# Nanobody substitutions against a DUF1858 domain

A valine in a helix lay at the centre of this site on a DUF1858 domain-containing protein from Eubacteriales. The starting nanobody covered it with hydrophobic CDR1 and CDR3 side chains, while CDR2 aspartates paired with a nearby target arginine and lysine. All structures and binding outcomes here came from computational prediction, not from experiment.

Target sequence: MKRIDFKRNLKDLVEEYPEIVGIMQRLGFTEIVKPGMLNTVGRVMTIPKGAMLRGFDIEKIKNEFIKNGFEIIE

Starting nanobody: QVQLVETGGGLVQAGGSLRLSCATSGFTFDYFLPGWYRQAPGKERELVASILSDGSTDYADSVKGRFTISRDNAKNTISLEMNSLKPDDTAVYYCNIIDLTTFKPVNWGQGTQVTVSS

Predicted complex (target, then binder):
Amino acid sequence: MKRIDFKRNLKDLVEEYPEIVGIMQRLGFTEIVKPGMLNTVGRVMTIPKGAMLRGFDIEKIKNEFIKNGFEIIE
Amino acid sequence: QVQLVETGGGLVQAGGSLRLSCATSGFTFDYFLPGWYRQAPGKERELVASILSDGSTDYADSVKGRFTISRDNAKNTISLEMNSLKPDDTAVYYCNIIDLTTFKPVNWGQGTQVTVSS
Repeated sequence: MKRIDFKRNLKDLVEEYPEIVGIMQRLGFTEIVKPGMLNTVGRVMTIPKGAMLRGFDIEKIKNEFIKNGFEIIE
Repeated sequence: QVQLVETGGGLVQAGGSLRLSCATSGFTFDYFLPGWYRQAPGKERELVASILSDGSTDYADSVKGRFTISRDNAKNTISLEMNSLKPDDTAVYYCNIIDLTTFKPVNWGQGTQVTVSS
């Protein structure tokens, strides 16, 4: 089971698990996963922070990662 | 309209310090990511430091421990305190602000030249 640490910044998570780009896109995080944004915004952004800023339901996001085989570390 | 004015650059000896300031207008901090960037001759512009609304900061590895980004929402300013300057820090420094809802930077300003002599 793949472990994803929601405390880590998004750039580091995408480097470890490139497949999460598709998951993030389906959840509505389409712009931040582009390389230019990952190398700037993605260095300070985490999934929970992005959810809060966008008004997304963090529990829905967690469930999507679980469905895709991740164990979430918080 | 967001406008950016960078000040505080100059010529300084290696080991010296400078404080850059960026006067901003026309934005609120909560949905933006302010940052400082630099561009040396013949190189691409690179992110030096950024600060998120919750106080989280990020620094390029090359400046970690030497530079500090800060913000003052009441004065609409973003600052970069630069200590222990090295010749490799020589560049034009720019502030910019990324809109976290559109992921677009604002228009780039003129920048401020920092020159560090050995």

That valine was the target's V41. Numbering is sequential along each chain, with no antibody scheme applied. Substitutions were all in the nanobody, and each variant was compared with the parent sequence, the best design up to that point.

## D58Q/L100V

Together, D58Q in CDR2 and L100V in CDR3 had a negative predicted effect. D58 had formed a salt bridge with target R43, and L100 had rested against target V41. The variant could not be placed reliably. Lost charge, shorter reach or both may have been responsible.

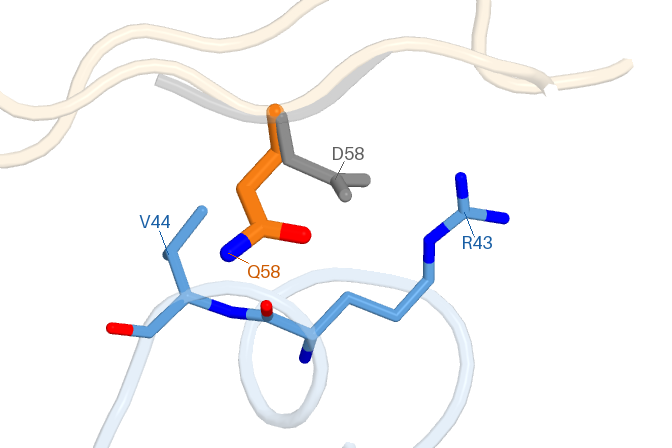
D58Q laid onto the parent's pose, with the old side chain gray, the new one orange and target R43 and V44 blue. Dashes in these pictures mark polar contacts in a single prediction; the text follows the consensus of the predictions, so the two can differ.

## I98L

The predicted effect of I98L in CDR3 was negative. Isoleucine had contacted target M37 and V41, but leucine gave no dependable binding pose. As the two are isomers, branch position probably mattered more than size.

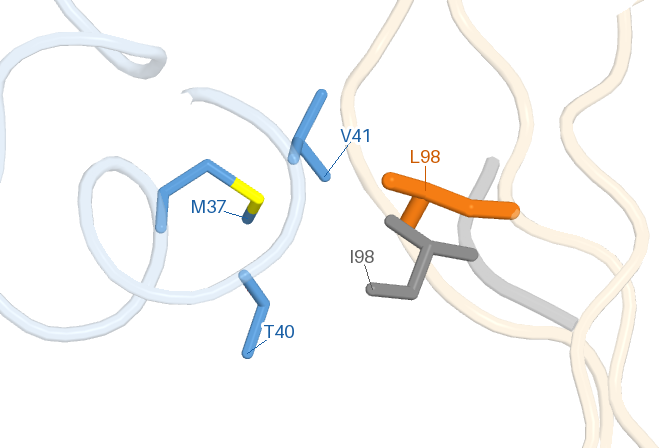
I98L with target M37, T40 and V41.

## Y59F

Y59F in CDR2 was neutral in the prediction, and the parent sequence stayed. The hydrogen bond to target R43 came from the backbone, so it survived removal of the tyrosine hydroxyl.

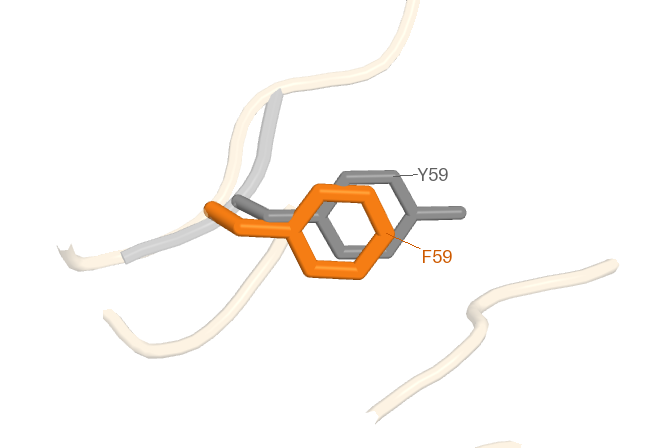
Y59F, with no target residue close enough to draw.

## T101I

For T101I in CDR3, the predicted effect was positive. Threonine had made no consistent target contact, whereas isoleucine grazed target L53, and the nanobody's D58 lost its packing against target V44. Extra nonpolar surface beside a leucine may have helped, though the contact was faint. This variant became the parent sequence.

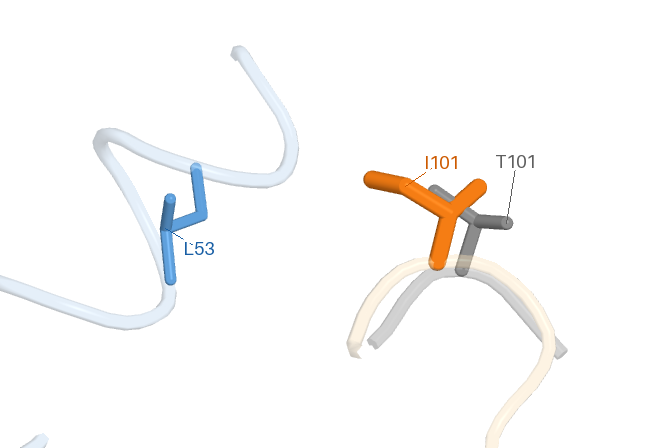
T101I with target L53.

## L100M

L100M had a strongly negative predicted effect. This CDR3 leucine had been lying against target V41 and M45, and methionine left the complex without a reliable pose. Hydrophobicity alone was evidently insufficient, suggesting a need for leucine's branched shape.

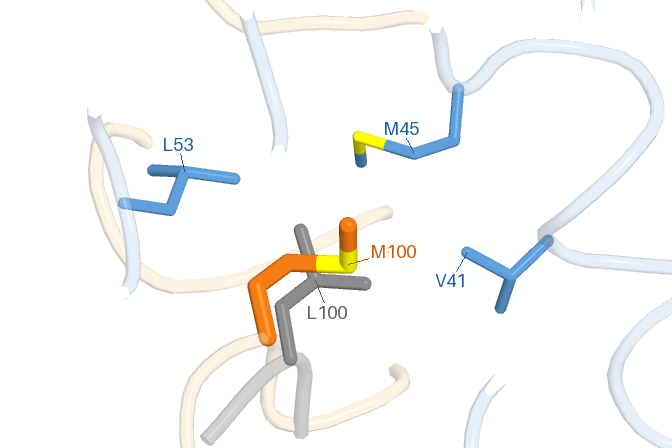
L100M with target V41, M45 and L53.

## S50A

With S50A in CDR2, the predicted effect was negative. Serine had only brushed target V44, yet the alanine variant could not be placed with confidence. So faint a contact did not explain the result, though the hydroxyl may have supported the nanobody's own structure.

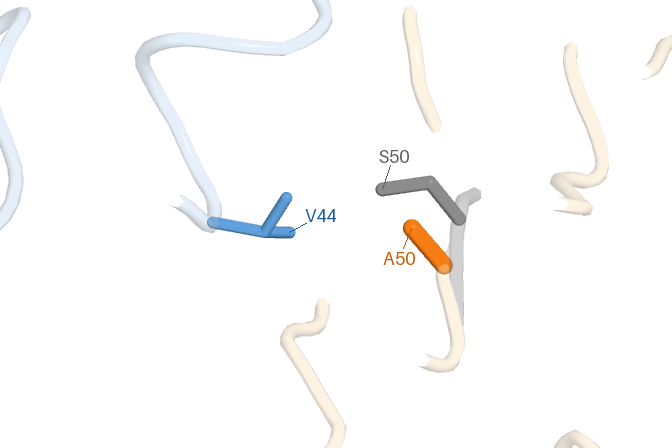
S50A with target V44.

## L52I/F103L

Combining L52I in CDR2 with F103L in CDR3 gave a negative predicted effect. Position 52 went from grazing target V44, M45 and K49 to packing on V44. L103 kept phenylalanine's contacts with target E31, I32 and M37 and added V41.

However, CDR2 lost the D54 salt bridge and S56 hydrogen bond to target K49, along with Y59's backbone bond to target R43. These losses may have outweighed the added packing, but neither substitution could be blamed individually.

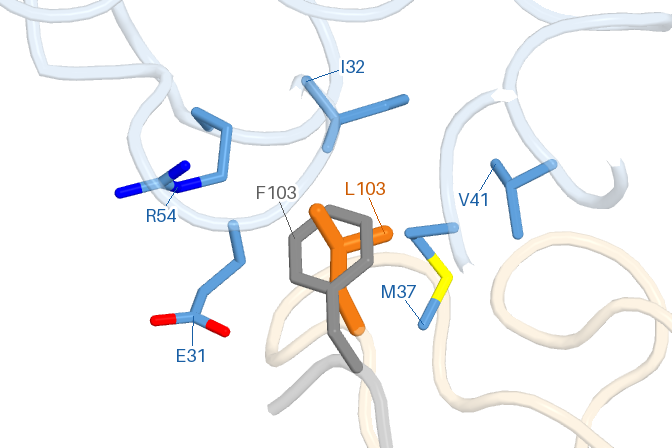
F103L with target E31, I32, M37, V41 and R54.

## F103M

The predicted effect was positive for F103M. Methionine retained the contacts with target E31, I32 and M37 and also reached V41, while the nanobody's L52 settled against target M45. A flexible chain perhaps followed this surface better than a rigid ring. The substitution was carried forward.

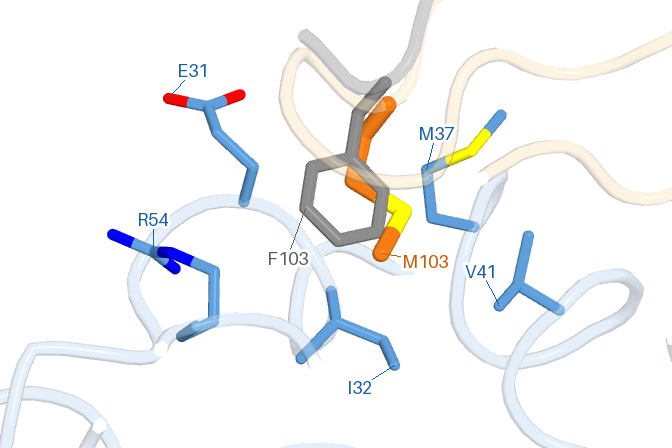
F103M with target E31, I32, M37, V41 and R54.

## L52M

L52M in CDR2 left the prediction essentially unchanged and was not kept. Packing at this position moved from target M45 and K49 to V44. The nanobody's I101 closed in on target L53, but S56 lost its hydrogen bond to target K49, so gains and losses may have cancelled.

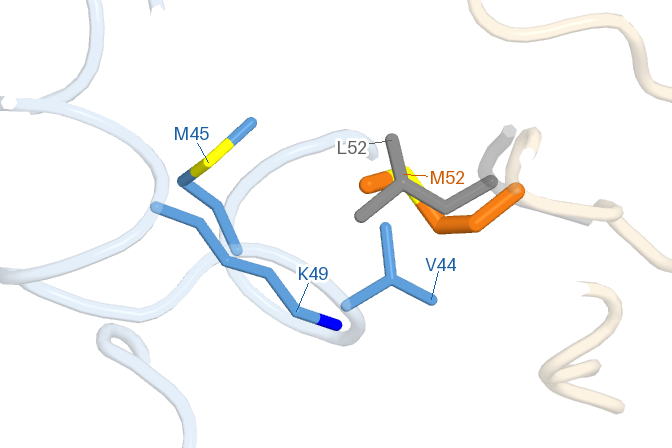
L52M with target V44, M45 and K49.

## Y31I/D58E

Y31I in CDR1 and D58E in CDR2 produced a strongly negative predicted effect. I31 still contacted target L53, and E58 still lay against target R43 and V44, but the salt bridge disappeared. So did Y59's backbone bond to R43 and L52's packing on target M45.

Glutamate kept the charge but may have held it too far out. A cost from losing the tyrosine ring could not be excluded.

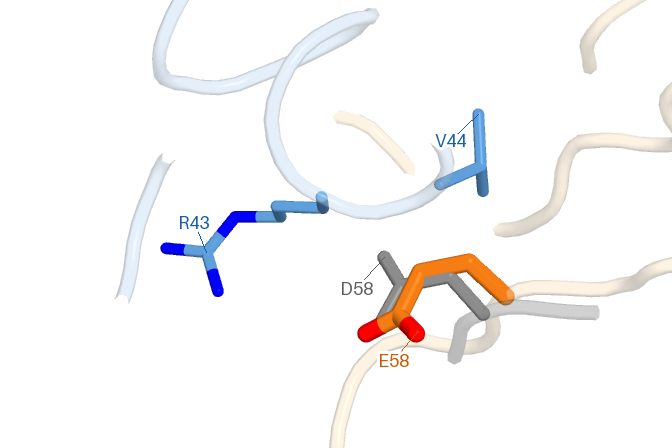
D58E with target R43 and V44.

## S56T

S56T in CDR2 had a positive predicted effect and entered the parent sequence. Threonine preserved serine's hydrogen bond to target K49 and added packing on target V44, although the nanobody's L52 lost its packing on target M45. The extra methyl group plausibly let one residue serve both a polar and a nonpolar neighbour.

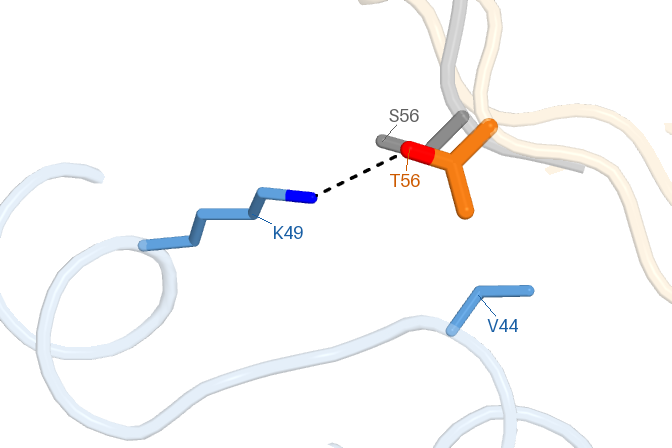
S56T with target V44 and K49.

## S53D

The predicted effect of S53D in CDR2 was neutral, so the parent sequence was retained. Serine had lacked a stable target contact. Aspartate formed a salt bridge with target K49, but the nanobody's L52 stopped packing against that lysine, possibly offsetting the gain.

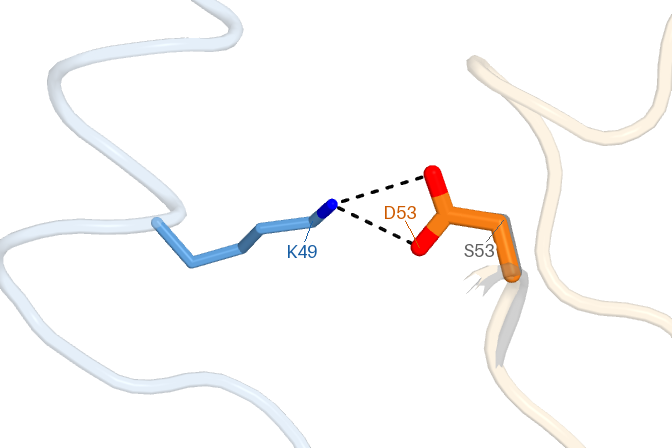
S53D with target K49.

## T57N

No appreciable change was predicted for T57N in CDR2, which was not adopted. Both residues only skimmed target V44, consistent with a peripheral position.

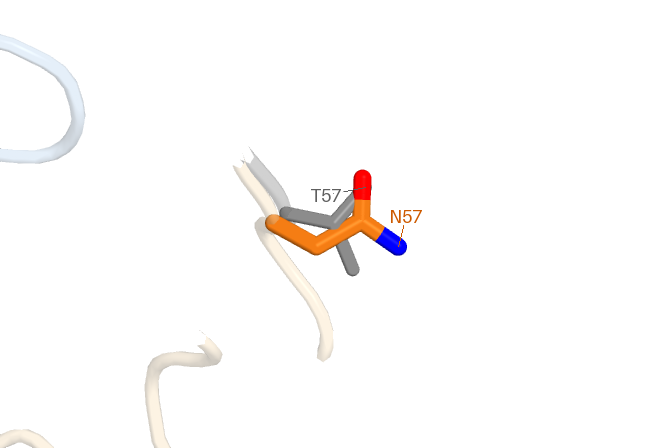
T57N, with no target residue near enough to show.

## L100A

The predicted effect of L100A was strongly negative. This CDR3 leucine had by now been bridging target V41, M45 and L53, and alanine yielded no trustworthy pose. A methyl group presumably could not fill that space. Together with L100M, this pointed to a requirement for both size and shape.

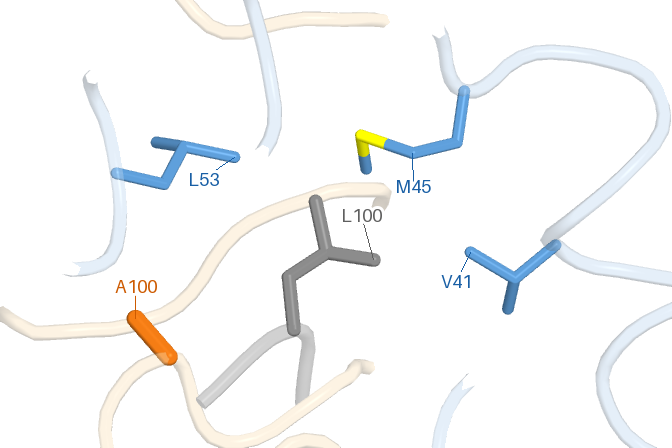
L100A with target V41, M45 and L53.

## P105R

For P105R in CDR3, the predicted effect was positive, and the variant became the parent sequence. Proline had made no lasting target contact, and arginine only grazed target T40. That contact explained little, and the benefit may instead have come from freeing the backbone of proline's constraint.

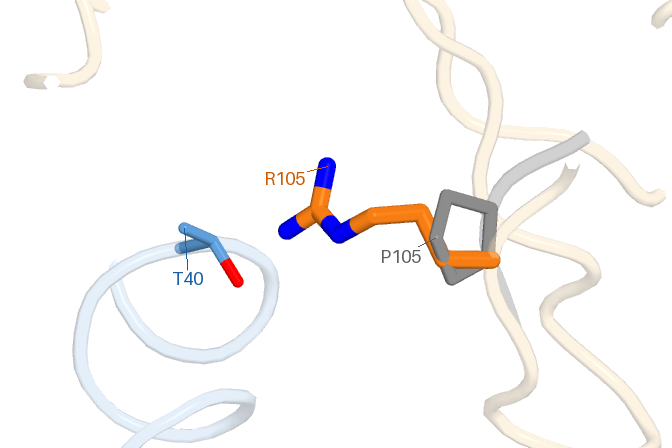
P105R with target T40.

## F32Y/S53D

Pairing F32Y in CDR1 with S53D in CDR2 had a positive predicted effect, and both were kept. Neither aromatic residue at position 32 contacted the target consistently. D53 formed a salt bridge with target K49, while the nanobody's D54 and T56 lost their bonds to it and L52 gained packing on target V44.

S53D alone had been neutral, hinting at an indirect contribution from Y32. However, F32Y was never tried alone, and the parent had since acquired R105.

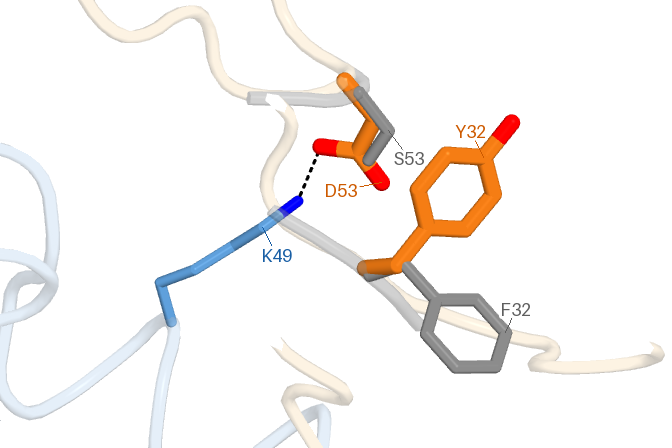
F32Y/S53D with target K49.

## L33F

L33F in CDR1 was negative in its predicted effect. Leucine had contacted target V41 and V44. Phenylalanine kept both and added target T40, while the nanobody's I101 packed against target L53. The added contacts did not explain the decline, though the ring may have crowded the centre of the interface.

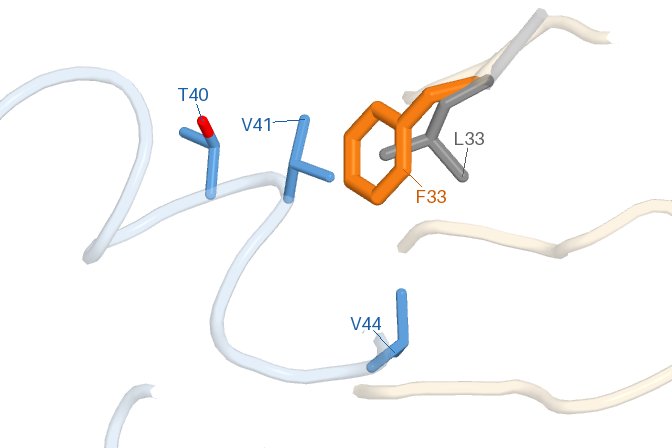
L33F with target T40, V41 and V44.

## S50T/R105S

S50T in CDR2 and R105S in CDR3 together had a neutral predicted effect, leaving the parent sequence in place. T50 brushed target V44 as serine had, while S105 lost arginine's faint contacts with target M37 and T40. Unless the two effects cancelled, this fitted the idea that a hydroxyl mattered at position 50 and that arginine itself was dispensable at 105.

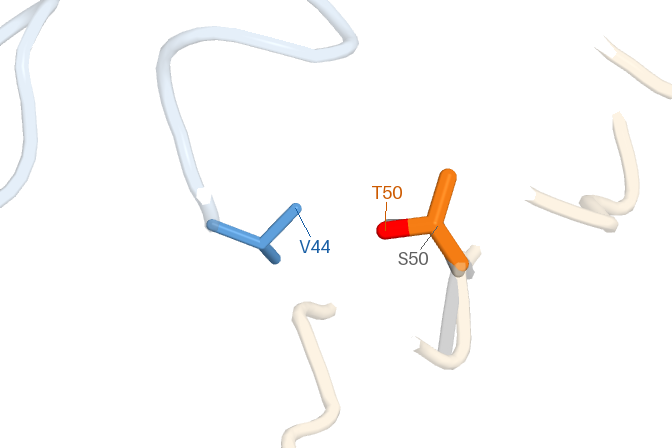
S50T with target V44.

## The resulting design

The best design was the F32Y/S53D variant, which carried F32Y/S53D/S56T/T101I/F103M/P105R relative to the start. Its predicted binding was far better than the starting nanobody's, and its interface was modelled with confidence.

Final sequence: QVQLVETGGGLVQAGGSLRLSCATSGFTFDYYLPGWYRQAPGKERELVASILDDGTTDYADSVKGRFTISRDNAKNTISLEMNSLKPDDTAVYYCNIIDLITMKRVNWGQGTQVTVSS

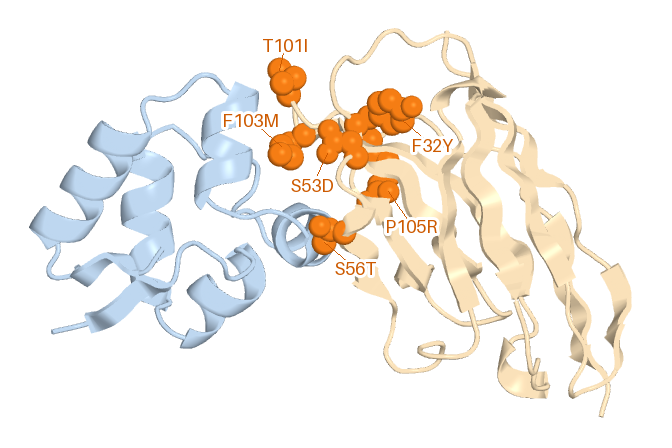
The final complex, with the target pale blue, the nanobody pale orange and side chains that differ from the start as orange spheres.

## What the target wants from a binder

The predictions favored closely fitted aliphatic side chains around target V41. In the nanobody, these were L33 against target V41 and V44, I98 against M37 and V41, and L100 across V41, M45 and L53. A flexible M103 extended the coverage to target E31 and I32. At the margins, the nanobody's Y31 covered target L53 and framework L47 met target T40, with isoleucine preferred over threonine at position 101.

The target's basic residues were paired with short acidic side chains in CDR2: D58 with R43, and D53 with K49. Aspartate appeared preferable at 58, although its replacements were only tested alongside other substitutions. The nanobody's L52 and T56 supplied nonpolar contact with target V44.

The predictions argued against reshaping the nanobody's I98 or L100, putting a bulky ring at 33, or removing the hydroxyl at 50. Variants that lost polar bonds to target R43 also fared poorly. An added contact or salt bridge did not ensure a predicted gain, so each needs weighing against what the rest of the interface gives up.